The target was a copper-binding protein from Sphingomonadales, possibly a single domain of it.

Target sequence: MNGTMPMDGQMGEAMGQMANAHGTITAIDDVAGTITIDHGPVEAVSWPAMTMAFEADESERKKVKVGDEVTFGFRMSDAGNEITSIENK

Starting minibinder, 88 residues: SPYFSFDWSKIYKELEKVLAERNKISSAKLQNKIALALGILASLAEKVESEEELEEALEIASEMLEEAGLDISFEEFKKIFEEVLKAQ

Folding the sequences together gives this model.
């Protein structure tokens, strides 16, 4: 998506959109393959600060532990909200 | 608005719980629809100065959820919001 349309304010129209955020890791679930993050506002997709679970590969889950403060990128889609990058602050 | 400071994580969790059993959509799609509606509500709530204005903002957010195909009435949405607010 090369951003040719404004997608603000409409539900479902931000599917497949990349976003960046910061937050604190609150849980890692190796069975479900997720990282739960208490994150700040996500302006790109109009999310408030809140706690959400994100899909994350084993390599990404191994970079972090509960309590870490991180910056991260994710892809929001109907298939899932998937971590694309994650780094400790 | 300091009058309307909300715990969006709690509101999100209660909405997700109610809606997860009613709607046959993927977990991620449900999460994203709820998160977007709450983001709009949060933006509107910054300018709210009365309970009447808050109710209007809740109606807008509720209509977004219904238009997205989620099975929730305005009265149910409002009740969840009010219960979380009372717990603060």
């Amino acid at each position: 998506m090369n951003g040719t349309m404004p997608m603000d304010g409409q539900m479902g129209e931000a599917m497949g959109q990349m976003a960046n955020a910061h937050g604190t890791i609150t849980a890692i679930d190796d069975v479900a393959g997720t990282i739960t993050i208490d994150h700040g506002p996500v302006e790109a997709v109009s999310w408030p600060a809140m706690t959400m679970a994100f899909e994350a590969d084993e390599s990404e889950r191994k970079k972090v532990k509960v309590g870490d403060e991180v910056t991260f990128g994710f892809r929001m889609s109907d298939a899932g909200n998937e971590i694309t990058s994650i780094e400790n602050k | 608005s300091p009058y309307f400071s909300f715990d969006w994580s709690k509101i999100y969790k209660e909405l997700e719980k109610v809606l997860a059993e009613r709607n046959k959509i993927s977990s991620a799609k449900l999460q994203n629809k709820i998160a977007l509606a709450l983001g709009i509500l949060a933006s509107l709530a910054e300018k709210v100065e009365s309970e009447e204005e808050l109710e209007e903002a809740l109606e807008i957010a509720s209509e977004m959820l219904e238009e997205a195909g989620l099975d929730i009435s305005f009265e149910e949405f409002k009740k969840i919001f009010e219960e979380v607010l009372k717990a603060q």

All structures and binding outcomes described here were computed predictions, not measurements.

In round 1, with Ala35 to Glu, the binder was predicted to bind the target far less tightly. Ala35, on the binder's second helix, had rested against the target's Trp47, and the variant could not be placed on the target with confidence. A larger, charged side chain probably fitted poorly against that aromatic ring. The starting design remained the parent.

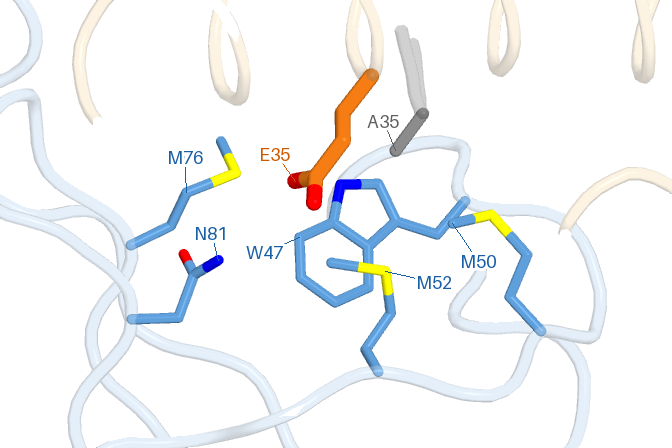
Ala35 to Glu, with the old side chain in gray, the new one in orange, and target residues Trp47, Met50, Met52, Met76 and Asn81 in blue. The close-ups each come from a single predicted structure, whose polar contacts are dashed; only those that persist from model to model count as bonds in the text.

Carrying Ala37 to Val in round 2, the binder formed a predicted interaction that roughly matched the parent's. Neither side chain made a lasting contact with the target from this second-helix position. The binder shifted and its Tyr12 came away from the target's Met52, at no evident net cost. The edit was not kept.

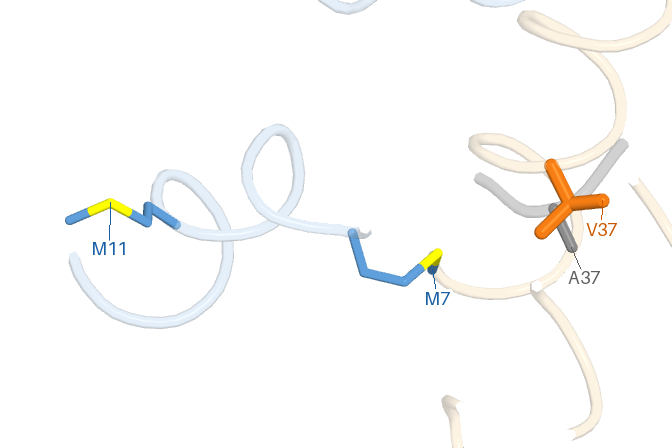
Ala37 to Val, shown with the target's Met7 and Met11.

The Tyr12 to Ile variant of round 3 lost predicted affinity. From the first helix, Tyr12 had lain against the target's Met50 and Met52, whereas isoleucine left the binder's placement uncertain. Methionines pack well on aromatic rings, and a shorter, branched side chain probably could not offer the same surface. Tyrosine stayed.

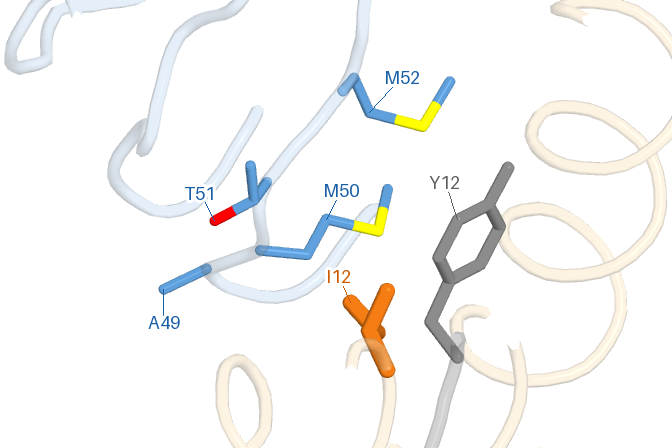
Tyr12 to Ile, with the target's stretch from Ala49 to Met52.

In round 4, the modeled interaction of the Leu38 to Glu variant lost much of its strength against the parent. Leu38, on the second helix, had only grazed the target's Pro48, yet no reliable bound arrangement emerged without it. So light a contact hardly explained the loss, though a charge may have been unwelcome beside the proline or within the binder's own packing. The edit was dropped.

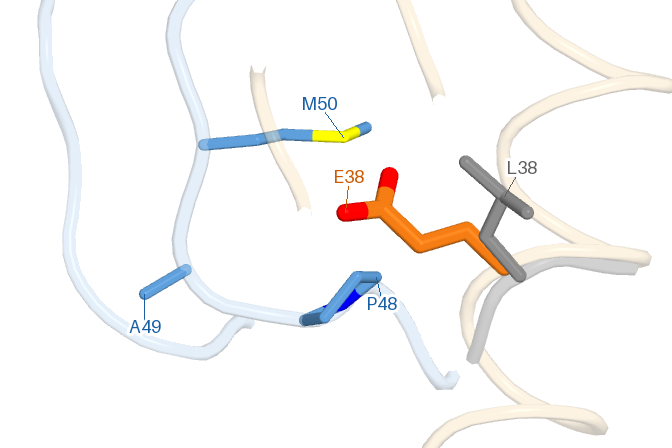
Leu38 to Glu, laid onto the parent's pose, with target residues Pro48, Ala49 and Met50.

The predicted grip of the Lys29 to Tyr variant in round 5 neither tightened nor loosened appreciably. Lys29, early in the second helix, had leaned on Asp78 in a target loop, and tyrosine did the same. This suggested that the positive charge contributed little, despite its acidic neighbor. The parent was unchanged.

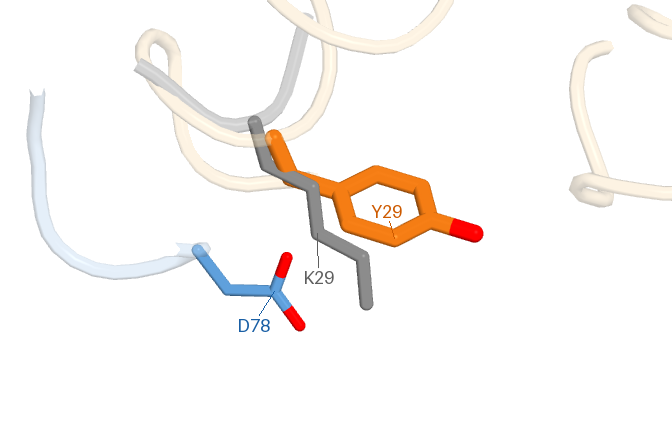
Lys29 to Tyr beside the target's Asp78.

When Asn32 to Ile was modeled in round 6, the complex was destabilized. Asn32, on the second helix, had packed against the target's Met76 and hydrogen-bonded to its Asn81 and the backbone of its Ser77. Isoleucine, whose side chain cannot make such bonds, merely brushed target residues Met76, Ser77 and Asp78. A new contact between the binder's Ala42 and the target's Pro48 apparently did not compensate, and asparagine stayed.

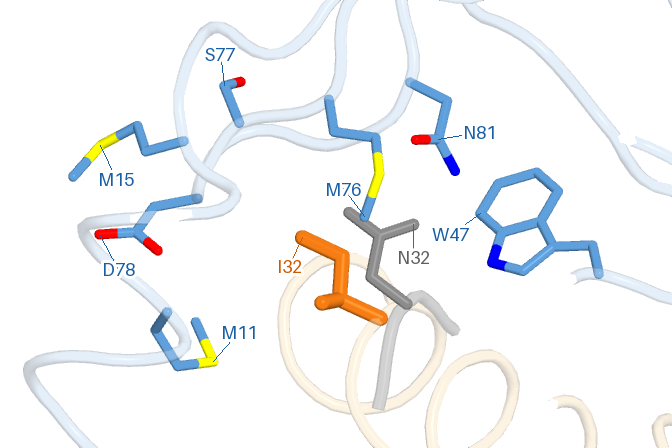
Asn32 to Ile among target residues including Trp47, Met76, Ser77, Asp78 and Asn81.

With Lys29 to Gln in round 7, the binder was predicted to bind about as tightly as the parent. Glutamine made only glancing contact with the target's Asp78, where lysine had packed, so that contact seemed to matter little in this parent. The edit was not carried forward.

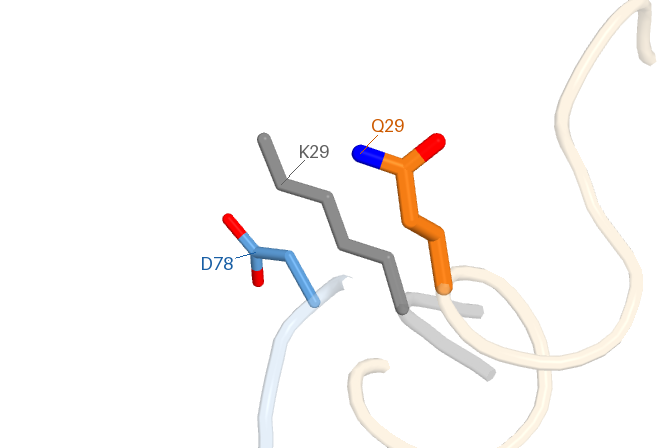
Lys29 to Gln, with the target's Asp78.

Carrying Gly39 to Phe in round 8, the binder formed a far weaker computed interaction than the parent. Gly39, on the second helix, had lightly touched the target's Ser46 and Pro48, and the variant had no well-defined position on the target. The loop probably passed too close to the helix to leave room for a ring. Glycine was retained.

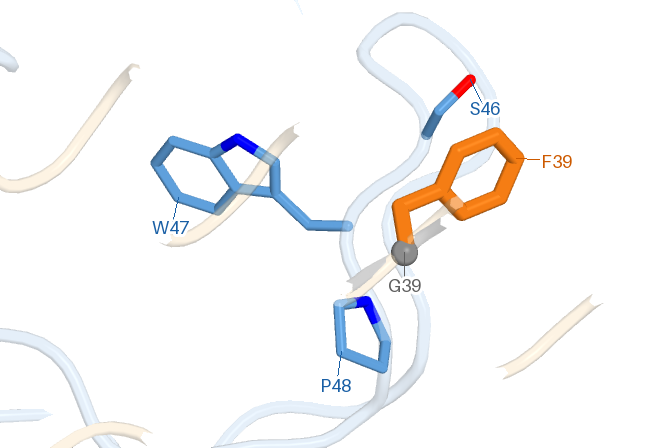
Gly39 to Phe, laid onto the parent's pose, with the target's Ser46, Trp47 and Pro48.

In round 9, the Asn32 to Phe variant lost predicted affinity. The binder shifted, setting the ring against target residues Ala14, Met76, Ser77 and Asp78, and its own Ala42 against the target's Pro48. Asparagine's hydrogen bonds were gone, as with isoleucine, which suggested that nonpolar packing could not replace them. The edit was discarded.

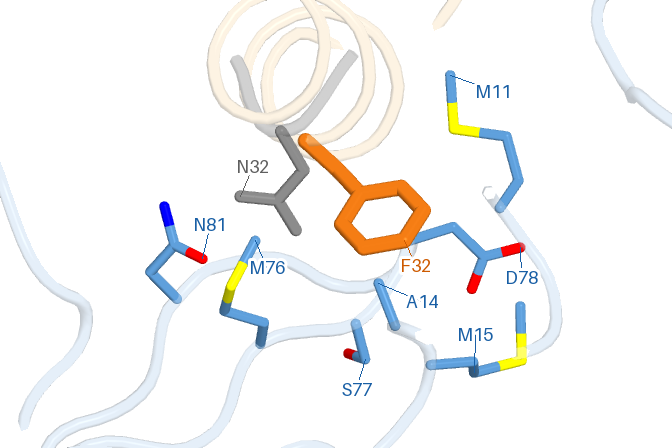
Asn32 to Phe, with target residues including Ala14, Met76, Ser77, Asp78 and Asn81.

The modeled interaction of the Ala28 to Met variant in round 10 gained strength over the parent. Ala28, near the start of the second helix, had only skimmed the target from Ser77 to Gly80. Methionine reached the target's Ala53, Phe54 and Glu55 and packed against its Gly80, so the long, flexible side chain probably filled space that alanine had left empty. The binder's Ser9, already bonded to the backbone of the target's Thr51, gained a further hydrogen bond to that residue. This variant became the parent.

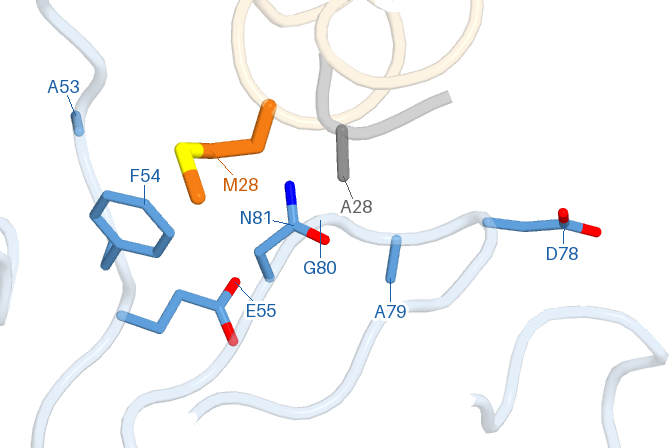
Ala28 to Met, with the target's Ala53 to Glu55 and Asp78 to Asn81 stretches.

Round 11 repeated Lys29 to Tyr on the new parent, and the predicted grip loosened sharply. Here Lys29 had rested on the target's Ala79, while tyrosine scarcely reached the neighboring Asp78. The binder's Ala35 gained contact with the target's Met52, but its Gln31 lost a hydrogen bond to the target's Asn81. The same edit had been neutral in round 5, so Met28 may have left this end of the helix less able to accommodate a ring. Lysine stayed.

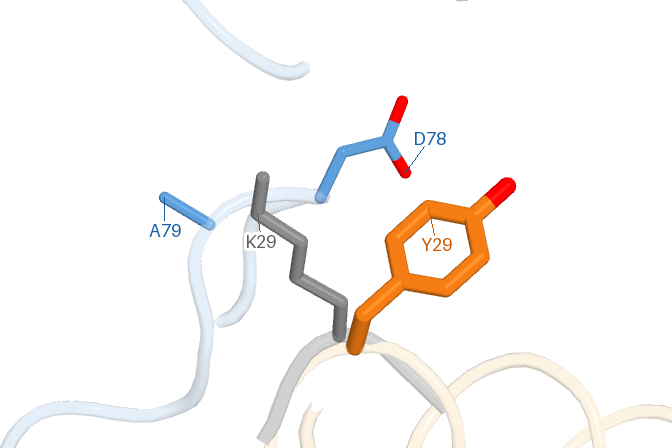
Lys29 to Tyr, drawn with target residue Asp78.

When Ala35 to Glu was modeled again in round 12, the complex was greatly destabilized. As in round 1, alanine's contact with the target's Trp47 gave way to an uncertain binding arrangement. Glutamate thus seemed unsuitable in either parent, though its size and charge could not be separated as causes. The edit was dropped.

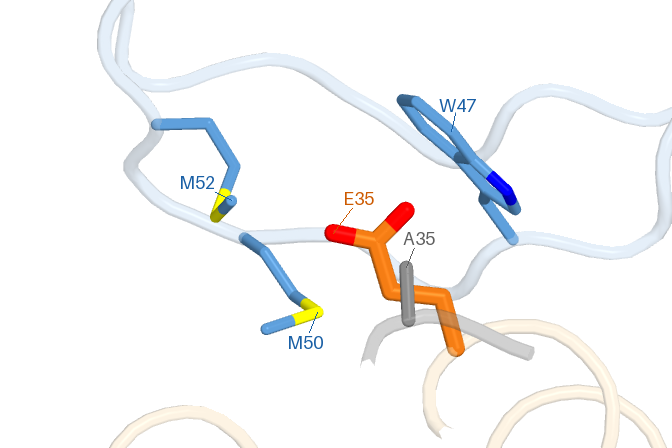
Ala35 to Glu, with the target's Trp47, Met50 and Met52.

With Met28 to Glu in round 13, the binder was expected to bind far less tightly. Where methionine had packed along the target from Ala53 to Glu55, glutamate put a negative charge near Glu55, and the two probably repelled each other. The binder's Ser9 also lost its packing against the target's Met50 and a hydrogen bond to Thr51, and the binder's Gln31 lost its bond to the target's Asn81. Methionine was kept.

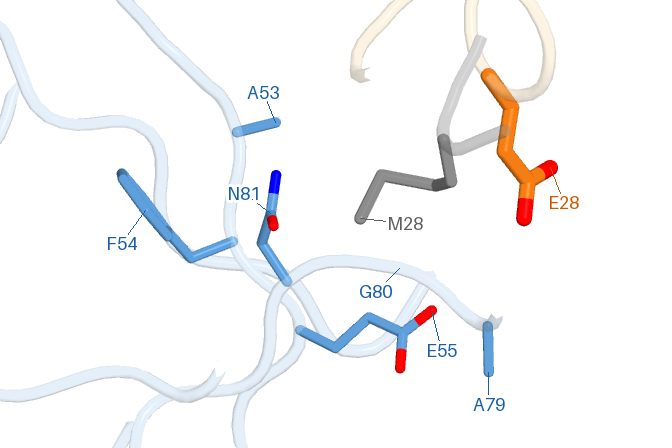
Met28 to Glu among target residues including Ala53, Phe54, Glu55 and Gly80.

Carrying Gln31 to Arg in round 14, the binder formed a predicted interaction much weaker than the parent's. Gln31, on the second helix, had lain against the target's Met52 and hydrogen-bonded to its Asn81 and Ala53 backbone. Arginine only grazed Met52 and Ala53, and the binder's Ser9 lost a bond to the target's Thr51. Arginine is longer and its side chain cannot accept hydrogen bonds, so it probably could not stand in for the amide. The parent stood.

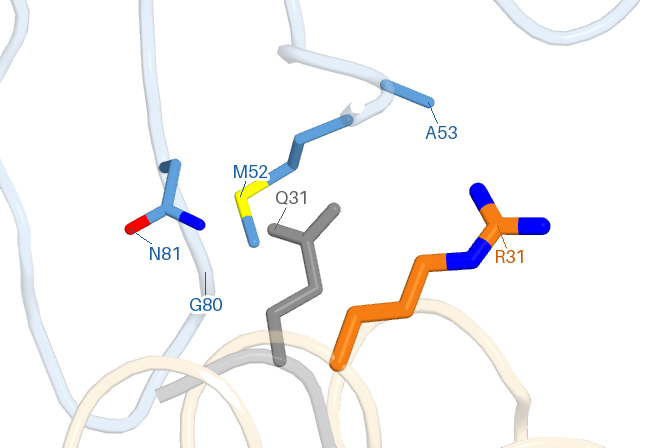
Gln31 to Arg, with target residues Met52, Ala53, Gly80 and Asn81.

The Tyr12 to Trp variant of round 15 lost a great deal of predicted affinity. Tryptophan still covered the target's Met50 and Met52, but contacts elsewhere suffered. Binder residues Ser9 and Gln31 lost hydrogen bonds to the target's Thr51 and Asn81, respectively, and the binder's Met28 left the target's Gly80. The larger ring may have kept the surfaces from seating closely. Tyrosine was retained.

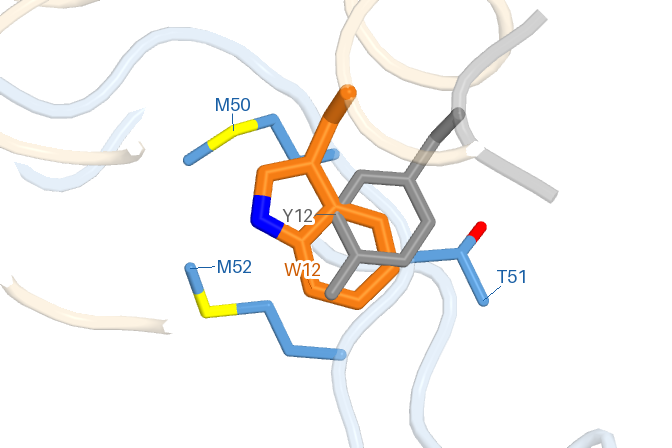
Tyr12 to Trp beside the target's Met50, Thr51 and Met52.

In round 16, the computed interaction of the Leu36 to Asn variant gained strength over the parent. Leu36, on the second helix, had made no consistent contact with the target. Asparagine hydrogen-bonded to the target's Trp47, and the binder's Asn32 now packed against that residue too. The gain plausibly came from giving the tryptophan a polar partner alongside its nonpolar contacts. This variant, which also carried Met28, became the parent.

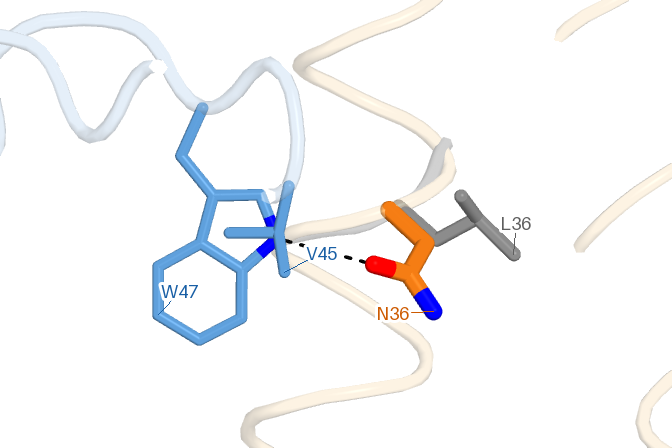
Leu36 to Asn, with the target's Val45 and Trp47.

The predicted grip of the Gln31 to His variant in round 17 loosened greatly. In this parent, Gln31 had packed against the target's Met52 and bonded to its Ala53 backbone, while histidine only brushed those residues and Asn81. Binder residues Tyr12, Lys29 and Asn32 also lost their packing against the target's Met50, Ala79 and Trp47, respectively. Together with the arginine result, this suggested that the site needed glutamine's particular reach and bonding geometry. The edit was not kept.

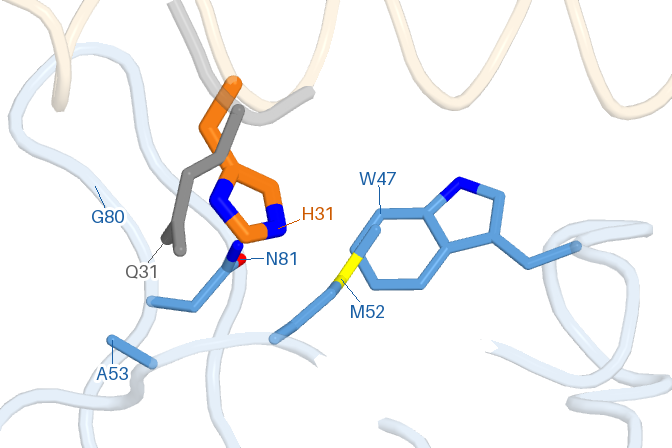
Gln31 to His, with target residues Trp47, Met52, Ala53, Gly80 and Asn81.

The best design overall carried Ala28 to Met and Leu36 to Asn. It was predicted to bind far better than the starting design, with a confidently modeled interface.

Final sequence: SPYFSFDWSKIYKELEKVLAERNKISSMKLQNKIANALGILASLAEKVESEEELEEALEIASEMLEEAGLDISFEEFKKIFEEVLKAQ

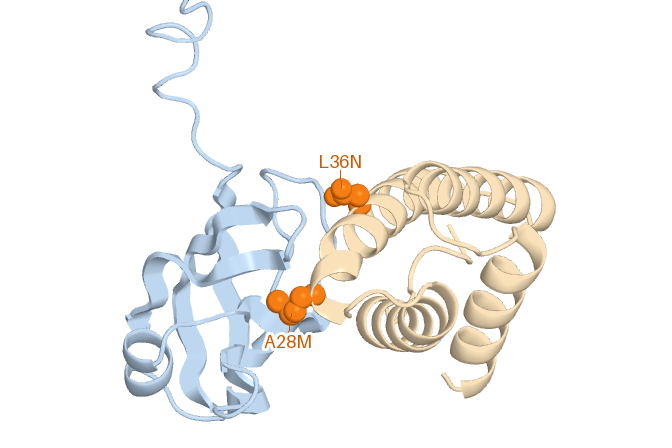
The whole final complex, with the target in pale blue, the binder in pale orange, and side chains that differ from the start as orange spheres.

The predictions favored a binder that covered the target's Trp47, Pro48 and nearby methionines while hydrogen-bonding to its strands. On the binder's first helix, Trp8 lay against the target's Pro48 and Met50, and the small, polar Ser9 bonded to the target's Thr51, though neither position was varied. At binder position 12, against the target's Met50, tyrosine did better than either isoleucine or tryptophan.

On the second helix, the predictions favored a long, uncharged methionine at 28, against the target's Glu55 and Gly80, and amides at 31, 32 and 36. Gln31 bonded to the target's Ala53 backbone, Asn32 to the target's Ser77 backbone and Asn81, and Asn36 to the target's Trp47. Small binder residues, Ala35, Gly39 and the unvaried Ala42, faced the target loop holding Trp47 and Pro48.

The predictions disfavored glutamate at binder positions 28, 35 and 38, a bulky ring at 39, arginine or histidine at 31, and hydrophobic replacements at 32. Positions 29 and 37 tolerated the edits tried in the starting design, but tyrosine at 29 became costly once Met28 was present, so tolerance in one parent was no guarantee of tolerance in the next.